Target, the DUF4102 domain-containing protein from Rhodobacterales: MTAPLFHRETDDRYHGEIARHGRFRVVACKDGLQWIVQRRKAGAGGRWVALGYFRTRDALLRLWTALDCPVGPDLAHLPRTFGGSAHG

Starting nanobody, numbered sequentially along the chain: EVQLVESGGGLVQPGGSLTLSCAASGSNISFFFMAWYRQAPGKKRELVAGIQSGGSTIYMDSVKGRFTISRDNAKNSVYLQMNSLRAEDTAVYYCAAISLDGSYEEYWGQGTLVTVSS

The predicted pose of the binder on its target:
Amino acid sequence: MTAPLFHRETDDRYHGEIARHGRFRVVACKDGLQWIVQRRKAGAGGRWVALGYFRTRDALLRLWTALDCPVGPDLAHLPRTFGGSAHG
Amino acid sequence: EVQLVESGGGLVQPGGSLTLSCAASGSNISFFFMAWYRQAPGKKRELVAGIQSGGSTIYMDSVKGRFTISRDNAKNSVYLQMNSLRAEDTAVYYCAAISLDGSYEEYWGQGTLVTVSS
Repeated sequence: MTAPLFHRETDDRYHGEIARHGRFRVVACKDGLQWIVQRRKAGAGGRWVALGYFRTRDALLRLWTALDCPVGPDLAHLPRTFGGSAHG
Repeated sequence: EVQLVESGGGLVQPGGSLTLSCAASGSNISFFFMAWYRQAPGKKRELVAGIQSGGSTIYMDSVKGRFTISRDNAKNSVYLQMNSLRAEDTAVYYCAAISLDGSYEEYWGQGTLVTVSS
């Protein structure tokens, strides 16, 4: 028996979440191609919408810090490019 | 509530320049993170440039050095100066206002078309 996976990028329990701060979060996209910075929509449904799509950590962090979000270890340790060598 | 209206799009040759304007009404945008996004046919909408309330700017690598975002809080407006335009810059450009507090306020314009073609 396997637990259901939340594979919609807009779901609050999406399995690809990497980091969260307040109403903003970073996820790996469902197709495994890039990172997405998202903002939480108002309301009870817990839905998220994309603010930007990034193949490099530097571009991702430029938006993240511009949104006044702190860079924690989950983001600091991302590879320079999505899909690059990752050492955890 | 904030309404955003973009203008300044049009047809331009490669290497040319355009200035996009985003006029806001309804509420003061001075406290919002303001951004320009673009969407080319068949592609996802992507961030181009952003500017914090305090004036700090960010640019995606594809436009860095060619585009300049600025804001004029007295006119409740944001601008995108686009220089050295390339065919890949062809897209509908959208202005966005994104609150940074817990209010979940986010506003988008209807877009202005930029076509870069020889």

All structures are predicted, and each outcome comes from comparing modelled interfaces rather than from measurement.

## Trial 1: positions 59, 98 and 99

The binder's mutations are tyrosine 59 to arginine in CDR2, with isoleucine 98 to valine and serine 99 to isoleucine in CDR3. The starting design has no reliable placement on the target, so the old contacts are unknown. The combination is expected to reduce affinity, and the starting design remains the parent, the best design so far. The variant is also poorly placed, leaving no structural explanation.

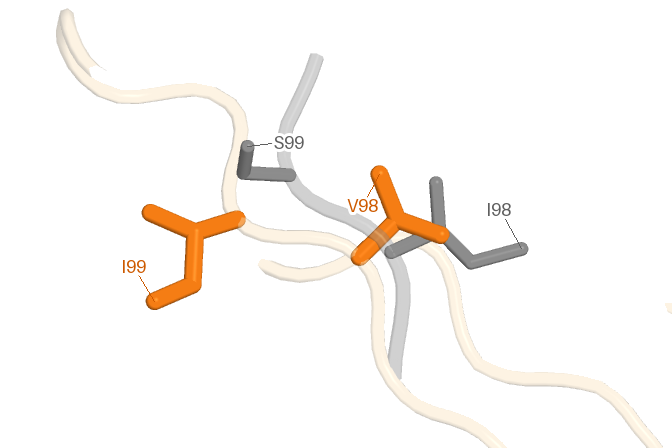
Isoleucine 98 to valine and serine 99 to isoleucine, with the parent overlaid on the new pose, old side chains gray, new ones orange and no target residues (blue elsewhere) in range. Dashes in these pictures mark polar contacts in a single prediction; the text follows the consensus of the predictions, so the two can differ.

## Trial 2: positions 33, 58 and 104

This trial changes phenylalanine 33 to isoleucine in CDR1, isoleucine 58 to threonine in CDR2 and tyrosine 104 to isoleucine in CDR3, all without known contacts. The modelled interface deteriorates, and the parent stays. Placement remains uncertain, so the loss cannot be traced to any one mutation.

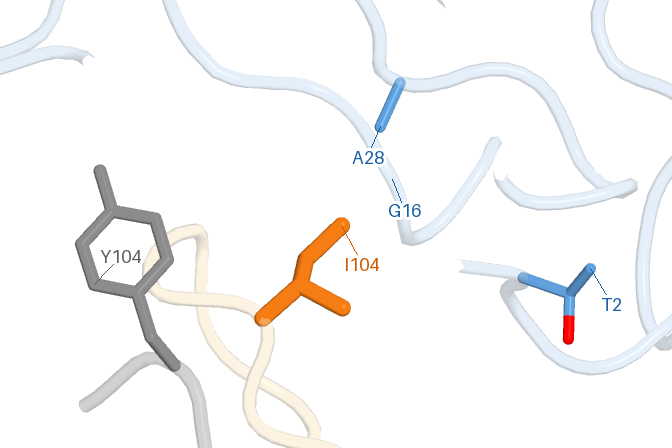
Tyrosine 104 to isoleucine, with the parent overlaid on the new pose near target Thr2, Gly16 and Ala28.

## Trial 3: position 56

Mutating serine 56 to threonine adds a methyl group at a CDR2 position with no established partner. Predicted affinity is essentially unchanged, and the mutation is not kept. This small addition does not settle where the binder sits.

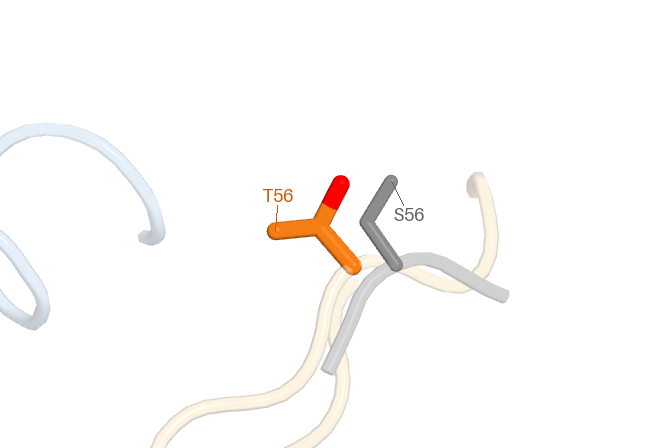
Serine 56 to threonine, with no target residue near enough to draw.

## Trial 4: positions 29 and 104

Isoleucine 29 to proline restricts the CDR1 backbone, while tyrosine 104 to phenylalanine removes a hydroxyl from CDR3. Neither old residue has dependable contacts. The pair is expected to reduce affinity and is dropped. With both poses uncertain, the cause is unclear.

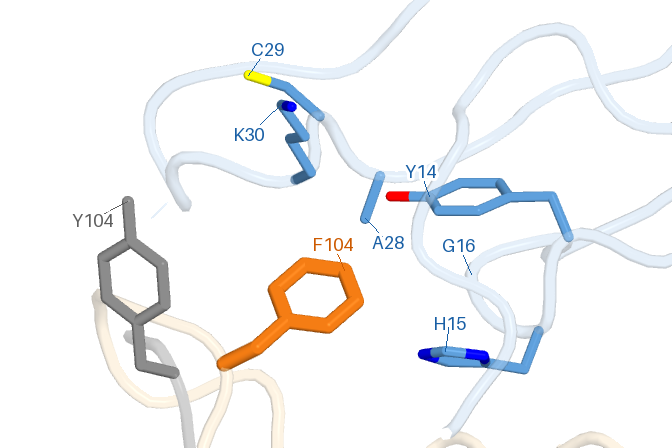
Tyrosine 104 to phenylalanine, with the parent overlaid on the new pose near target Tyr14, His15, Cys29 and Lys30.

## Trial 5: positions 52, 101 and 106

Glutamine 52 to asparagine in CDR2 accompanies aspartate 101 to arginine and glutamate 106 to aspartate in CDR3. The old contacts are again unknown. The modelled interface improves, and this variant becomes the parent.

The binder now has a defined pose. Its Asn52 rests against target Ala66 and hydrogen bonds to that residue's backbone. Binder Asp106 forms salt bridges with target Arg23 and Arg39, while binder Arg101 only grazes Arg23. The shorter side chains at 52 and 106 may hold their polar groups more precisely, but no mutation can be credited alone.

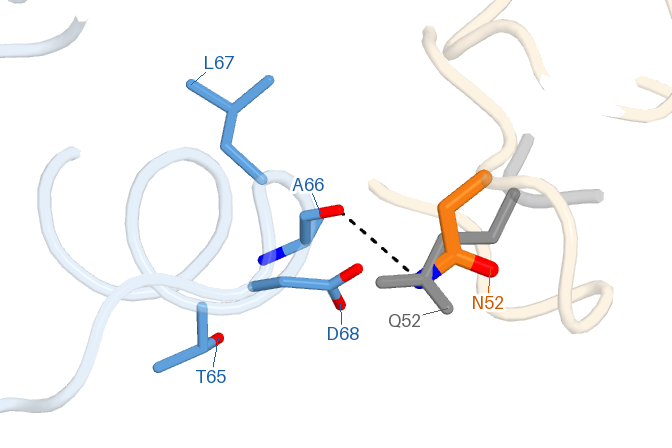
Glutamine 52 to asparagine beside target Thr65, Ala66, Leu67 and Asp68.

## Trial 6: position 98

The mutation is isoleucine 98 to aspartate, at a CDR3 residue in light contact with target Phe24, Arg39 and Leu51. It is expected to reduce affinity sharply, so isoleucine stays. The defined pose is lost. Although target Arg39 offers an opposite charge, a carboxylate probably pays too much for shedding water beside the two hydrophobic residues.

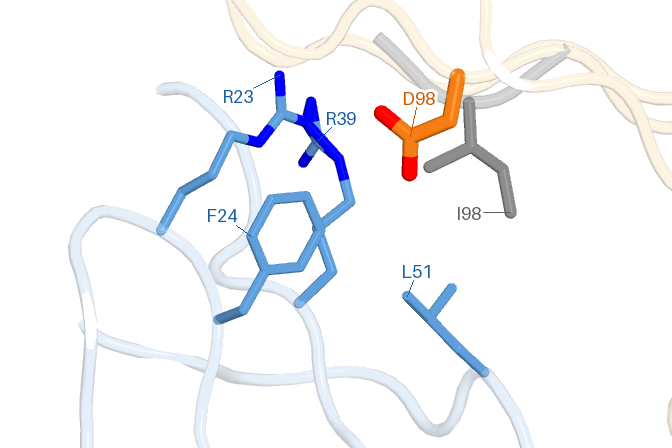
Isoleucine 98 to aspartate, overlaid on the parent's pose with target Arg23, Phe24, Arg39 and Leu51.

## Trial 7: position 33

Phenylalanine 33 to tyrosine adds a hydroxyl to the CDR1 ring that lies against target Leu63 and Leu67. The modelled interface deteriorates greatly, and the parent is retained. The variant cannot be placed reliably. These helical leucine side chains offer no hydrogen-bond partner, so the hydroxyl may be crowded or buried unsatisfied.

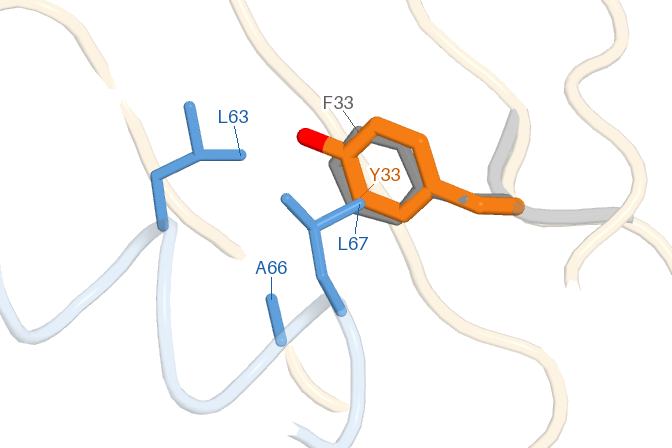
Phenylalanine 33 to tyrosine beside target Leu63, Ala66 and Leu67.

## Trial 8: position 33

Phenylalanine 33 to glutamate replaces the same ring, which covers target Leu63 and Leu67, with a flexible acid. A large reduction in affinity is expected, and phenylalanine stays. No dependable pose emerges, plausibly because the mutation both removes hydrophobic packing and brings a charge to a nonpolar patch.

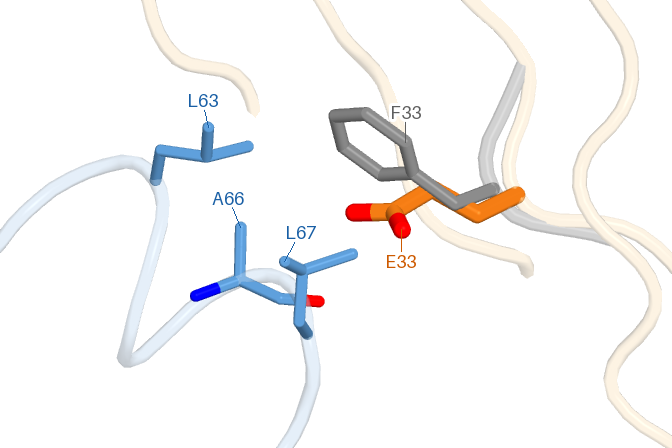
Phenylalanine 33 to glutamate, overlaid on the parent's pose with target Leu63, Ala66 and Leu67.

## Trial 9: positions 99, 100 and 101

CDR3 receives serine 99 to glycine, leucine 100 to phenylalanine and arginine 101 to glycine. In the parent, the Ser99 backbone hydrogen bonds to target Arg23, Leu100 lies against target Phe24 and Leu67, and Arg101 brushes target Arg23.

The modelled interface deteriorates, and the set is dropped. The pose becomes uncertain. Two glycines may loosen the loop, or the new ring may fit poorly.

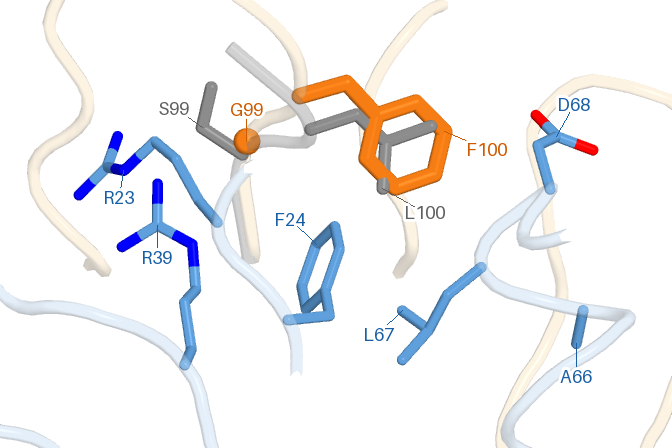
Leucine 100 to phenylalanine and serine 99 to glycine near target Arg23, Phe24, Arg39 and Leu67.

## Trial 10: position 58

Isoleucine 58 to alanine shortens a CDR2 side chain that meets Arg62 and Leu63 on the target helix. The mutation is expected to enhance affinity and is carried forward.

Ala58 still contacts both residues. Elsewhere, binder Tyr37 loses its hydrogen bond to the target Leu51 backbone, and binder Glu105 loses contact with target Ala42. A smaller side chain may seat more comfortably against the helix, though the contacts alone do not explain the gain.

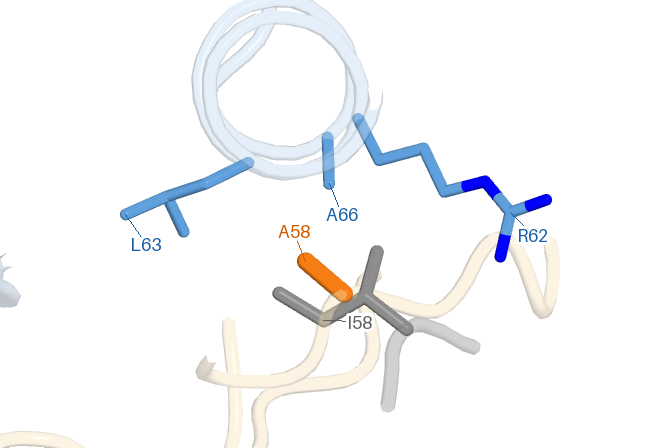
Isoleucine 58 to alanine beside target Arg62, Leu63 and Ala66.

## Trial 11: position 33

Phenylalanine 33 to tryptophan enlarges the ring that now contacts target Leu63, Ala66 and Leu67. The modelled interface deteriorates severely, and the parent stands. The binder loses its defined placement. Together with the tyrosine and glutamate results, this suggests a snug, nonpolar site that tolerates neither extra bulk nor charge.

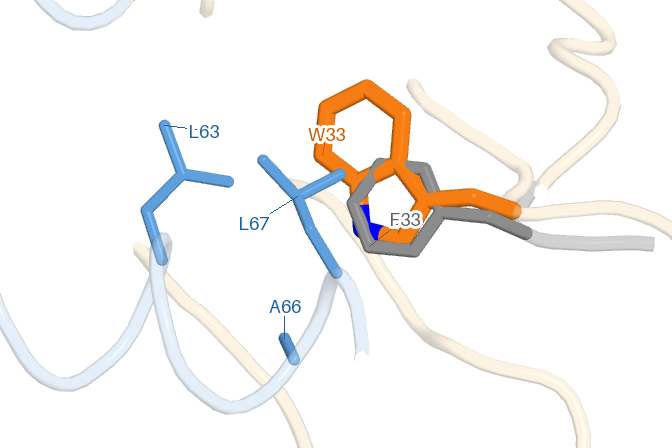
Phenylalanine 33 to tryptophan beside target Leu63, Ala66 and Leu67.

## Trial 12: positions 58 and 106

This trial pairs alanine 58 to glutamate with aspartate 106 to glutamate. The parent's Ala58 sits against target Arg62 and Leu63, and its Asp106 bridges target Arg23 and Arg39.

The pair is expected to reduce affinity greatly and is not kept. New contacts cannot be assigned. Glu58 may crowd the helix despite the nearby positive charge, or the longer Glu106 may misalign the salt bridges.

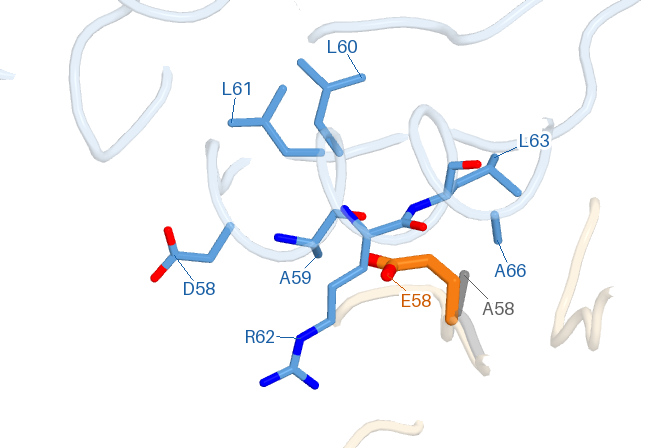
Alanine 58 to glutamate, overlaid on the parent's pose near target Ala59, Arg62, Leu63 and Ala66.

## Trial 13: positions 33, 99 and 103

The mutations are phenylalanine 33 to glutamate, serine 99 to proline and serine 103 to asparagine. In the parent, Phe33 covers target Leu63, Ala66 and Leu67, the Ser99 backbone bonds to target Arg23, and Ser103 in CDR3 has no consistent partner.

The modelled interface deteriorates sharply, leaving the parent in place. The pose is no longer reliable. Glu33 was damaging alone and could account for this, though proline may also distort the backbone at 99.

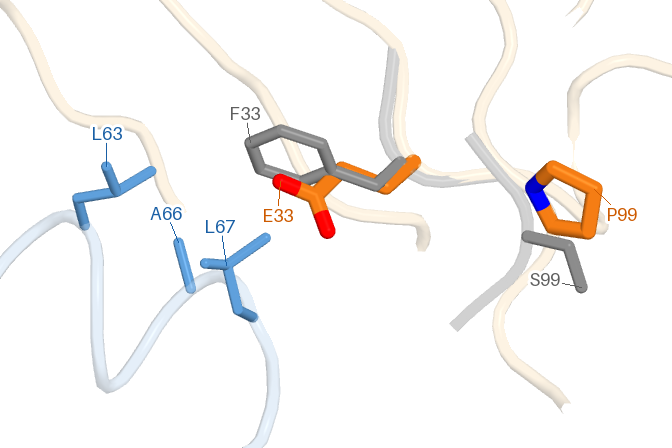
Phenylalanine 33 to glutamate and serine 99 to proline, overlaid on the parent's pose with target Leu63, Ala66 and Leu67.

## Trial 14: positions 56, 102 and 103

Serine 56 to threonine returns, alongside glycine 102 to isoleucine and serine 103 to glycine. Binder Ser56 only skims target Ala66, and the two CDR3 residues make no lasting contact. Together the mutations are expected to enhance affinity, and all three enter the parent.

Thr56 now sits against target Ala66, Ile102 lies on target Gly22 and Arg23, and Gly103 just reaches target Ala42. Binder Tyr37 regains its bond to the target Leu51 backbone, binder Ile98 settles against that leucine, and binder Asn52 adds a hydrogen bond to target Asp68. Added nonpolar surface probably helps seat both loops, though individual contributions are unresolved.

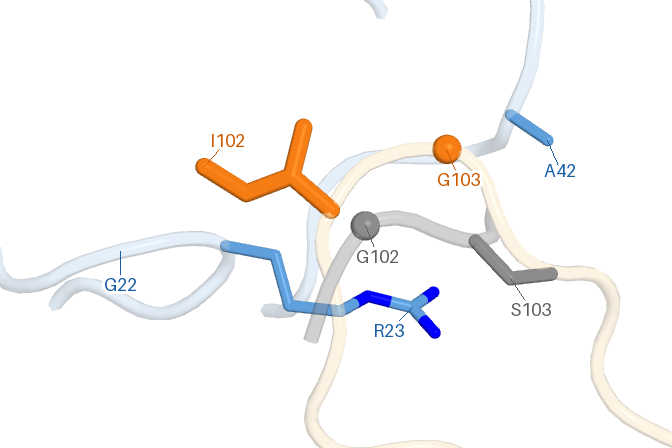
Glycine 102 to isoleucine and serine 103 to glycine, with the parent overlaid on the new pose near target Gly22, Arg23 and Ala42.

## Trial 15: positions 52, 100 and 101

This trial combines asparagine 52 to methionine, leucine 100 to threonine and arginine 101 to glutamine. The parent's Asn52 hydrogen bonds to target Ala66 and Asp68, its Leu100 contacts target Phe24, Leu67 and Asp68, and its Arg101 grazes target Arg23.

A steep reduction in affinity is expected, and none is retained. The variant has no trustworthy pose. Methionine cannot reproduce the amide's hydrogen bonds, which is a likely cause, although it is not tested alone.

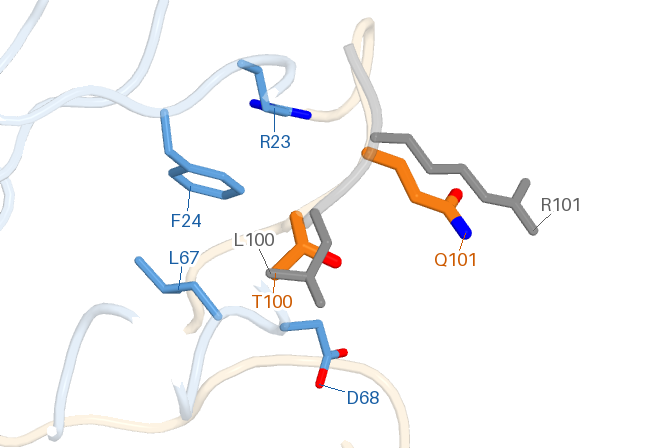
Leucine 100 to threonine and arginine 101 to glutamine near target Arg23, Phe24, Leu67 and Asp68.

## Trial 16: positions 33, 58 and 101

Phenylalanine 33 to tyrosine comes with alanine 58 to tyrosine and arginine 101 to glutamate. Binder Phe33 and Ala58 both rest on the target helix around Leu63, while binder Arg101 lightly meets target Arg23.

The modelled interface deteriorates greatly, and the parent is unchanged. Placement becomes uncertain. Tyr33 already caused a large loss alone, and a bulky ring at 58 may add crowding.

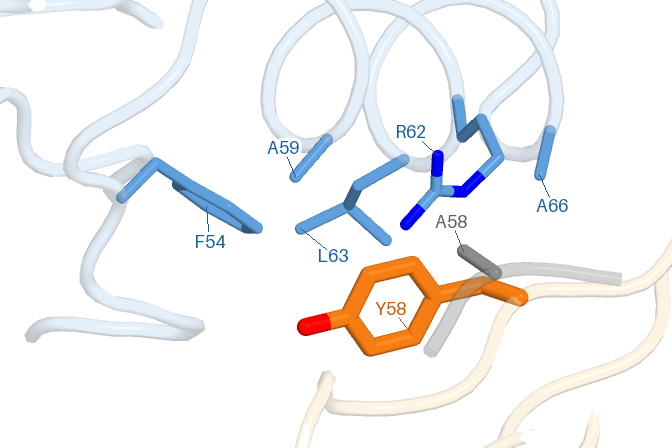
Alanine 58 to tyrosine near target Phe54, Ala59, Arg62, Leu63 and Ala66.

## Trial 17: positions 100 and 104

CDR3 receives leucine 100 to proline and tyrosine 104 to glutamate. In the parent, Leu100 contacts target Phe24, Leu67 and Asp68, and the Tyr104 backbone hydrogen bonds to target Arg23. The pair is expected to enhance affinity greatly, and both mutations are kept.

Pro100 only brushes target Arg23 and Phe24, and Glu104 only skims target Arg23 and Ala42. In the binder framework, Met60 gains contact with target Phe54, while Tyr37 loses its packing against target Leu51 but keeps the hydrogen bond. These contacts do not readily explain so large a gain. Proline may stabilize a suitable loop shape, and glutamate may complement the nearby positive charge.

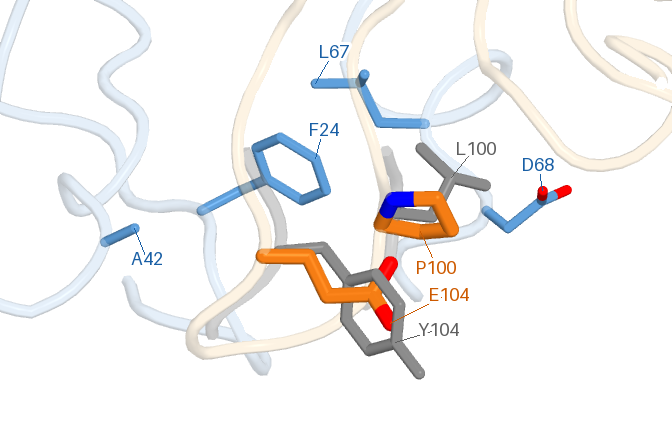
Leucine 100 to proline and tyrosine 104 to glutamate near target Phe24, Ala42, Leu67 and Asp68.

## What the predictions favor

The best design overall comes from trial 17: EVQLVESGGGLVQPGGSLTLSCAASGSNISFFFMAWYRQAPGKKRELVAGINSGGTTAYMDSVKGRFTISRDNAKNSVYLQMNSLRAEDTAVYYCAAISPRIGEEDYWGQGTLVTVSS

It carries Asn52, Thr56, Ala58, Pro100, Arg101, Ile102, Gly103, Glu104 and Asp106. Its interface is confidently modelled and greatly improved over the start.

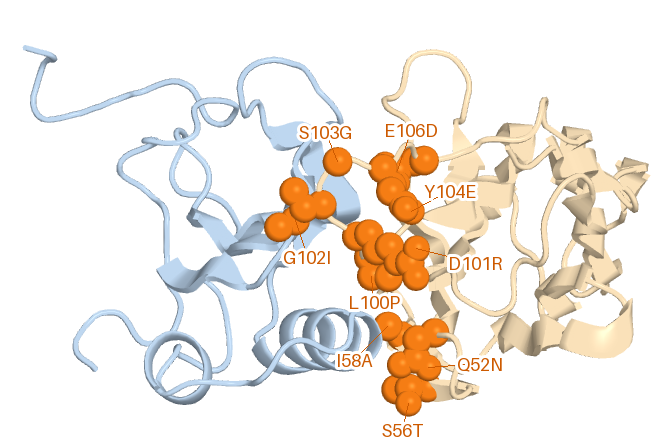
The final complex, with the target pale blue, the binder pale orange and side chains that differ from the start as orange spheres.

At the target helix, the predictions favor closely fitted nonpolar groups: phenylalanine at binder position 33 over target Leu63, Ala66 and Leu67, and a small alanine at 58 against target Arg62 and Leu63. On the target strands, they favor hydrophobic isoleucine at binder position 98, beside Phe24 and Leu51. Single mutations support these three choices.

Evidence from combined mutations favors a short amide at binder position 52 for target Ala66 and Asp68, a short acid at 106 for target Arg23 and Arg39, and branched side chains at 56 and 102 for added packing. Binder Pro100 and Glu104 are favored together despite little direct contact. The binder's Ser99 backbone holds target Arg23, and its framework extends the interface through Tyr37, Leu47, Met60, Asp61 and Lys64, although that lysine lies near the like charge of target Arg62.

The predictions argue against larger or more polar residues at binder position 33 and an acid at 98. Less certainly, they disfavor long or bulky side chains at 58, a longer acid at 106, and loss of the hydrogen-bonding amide at 52.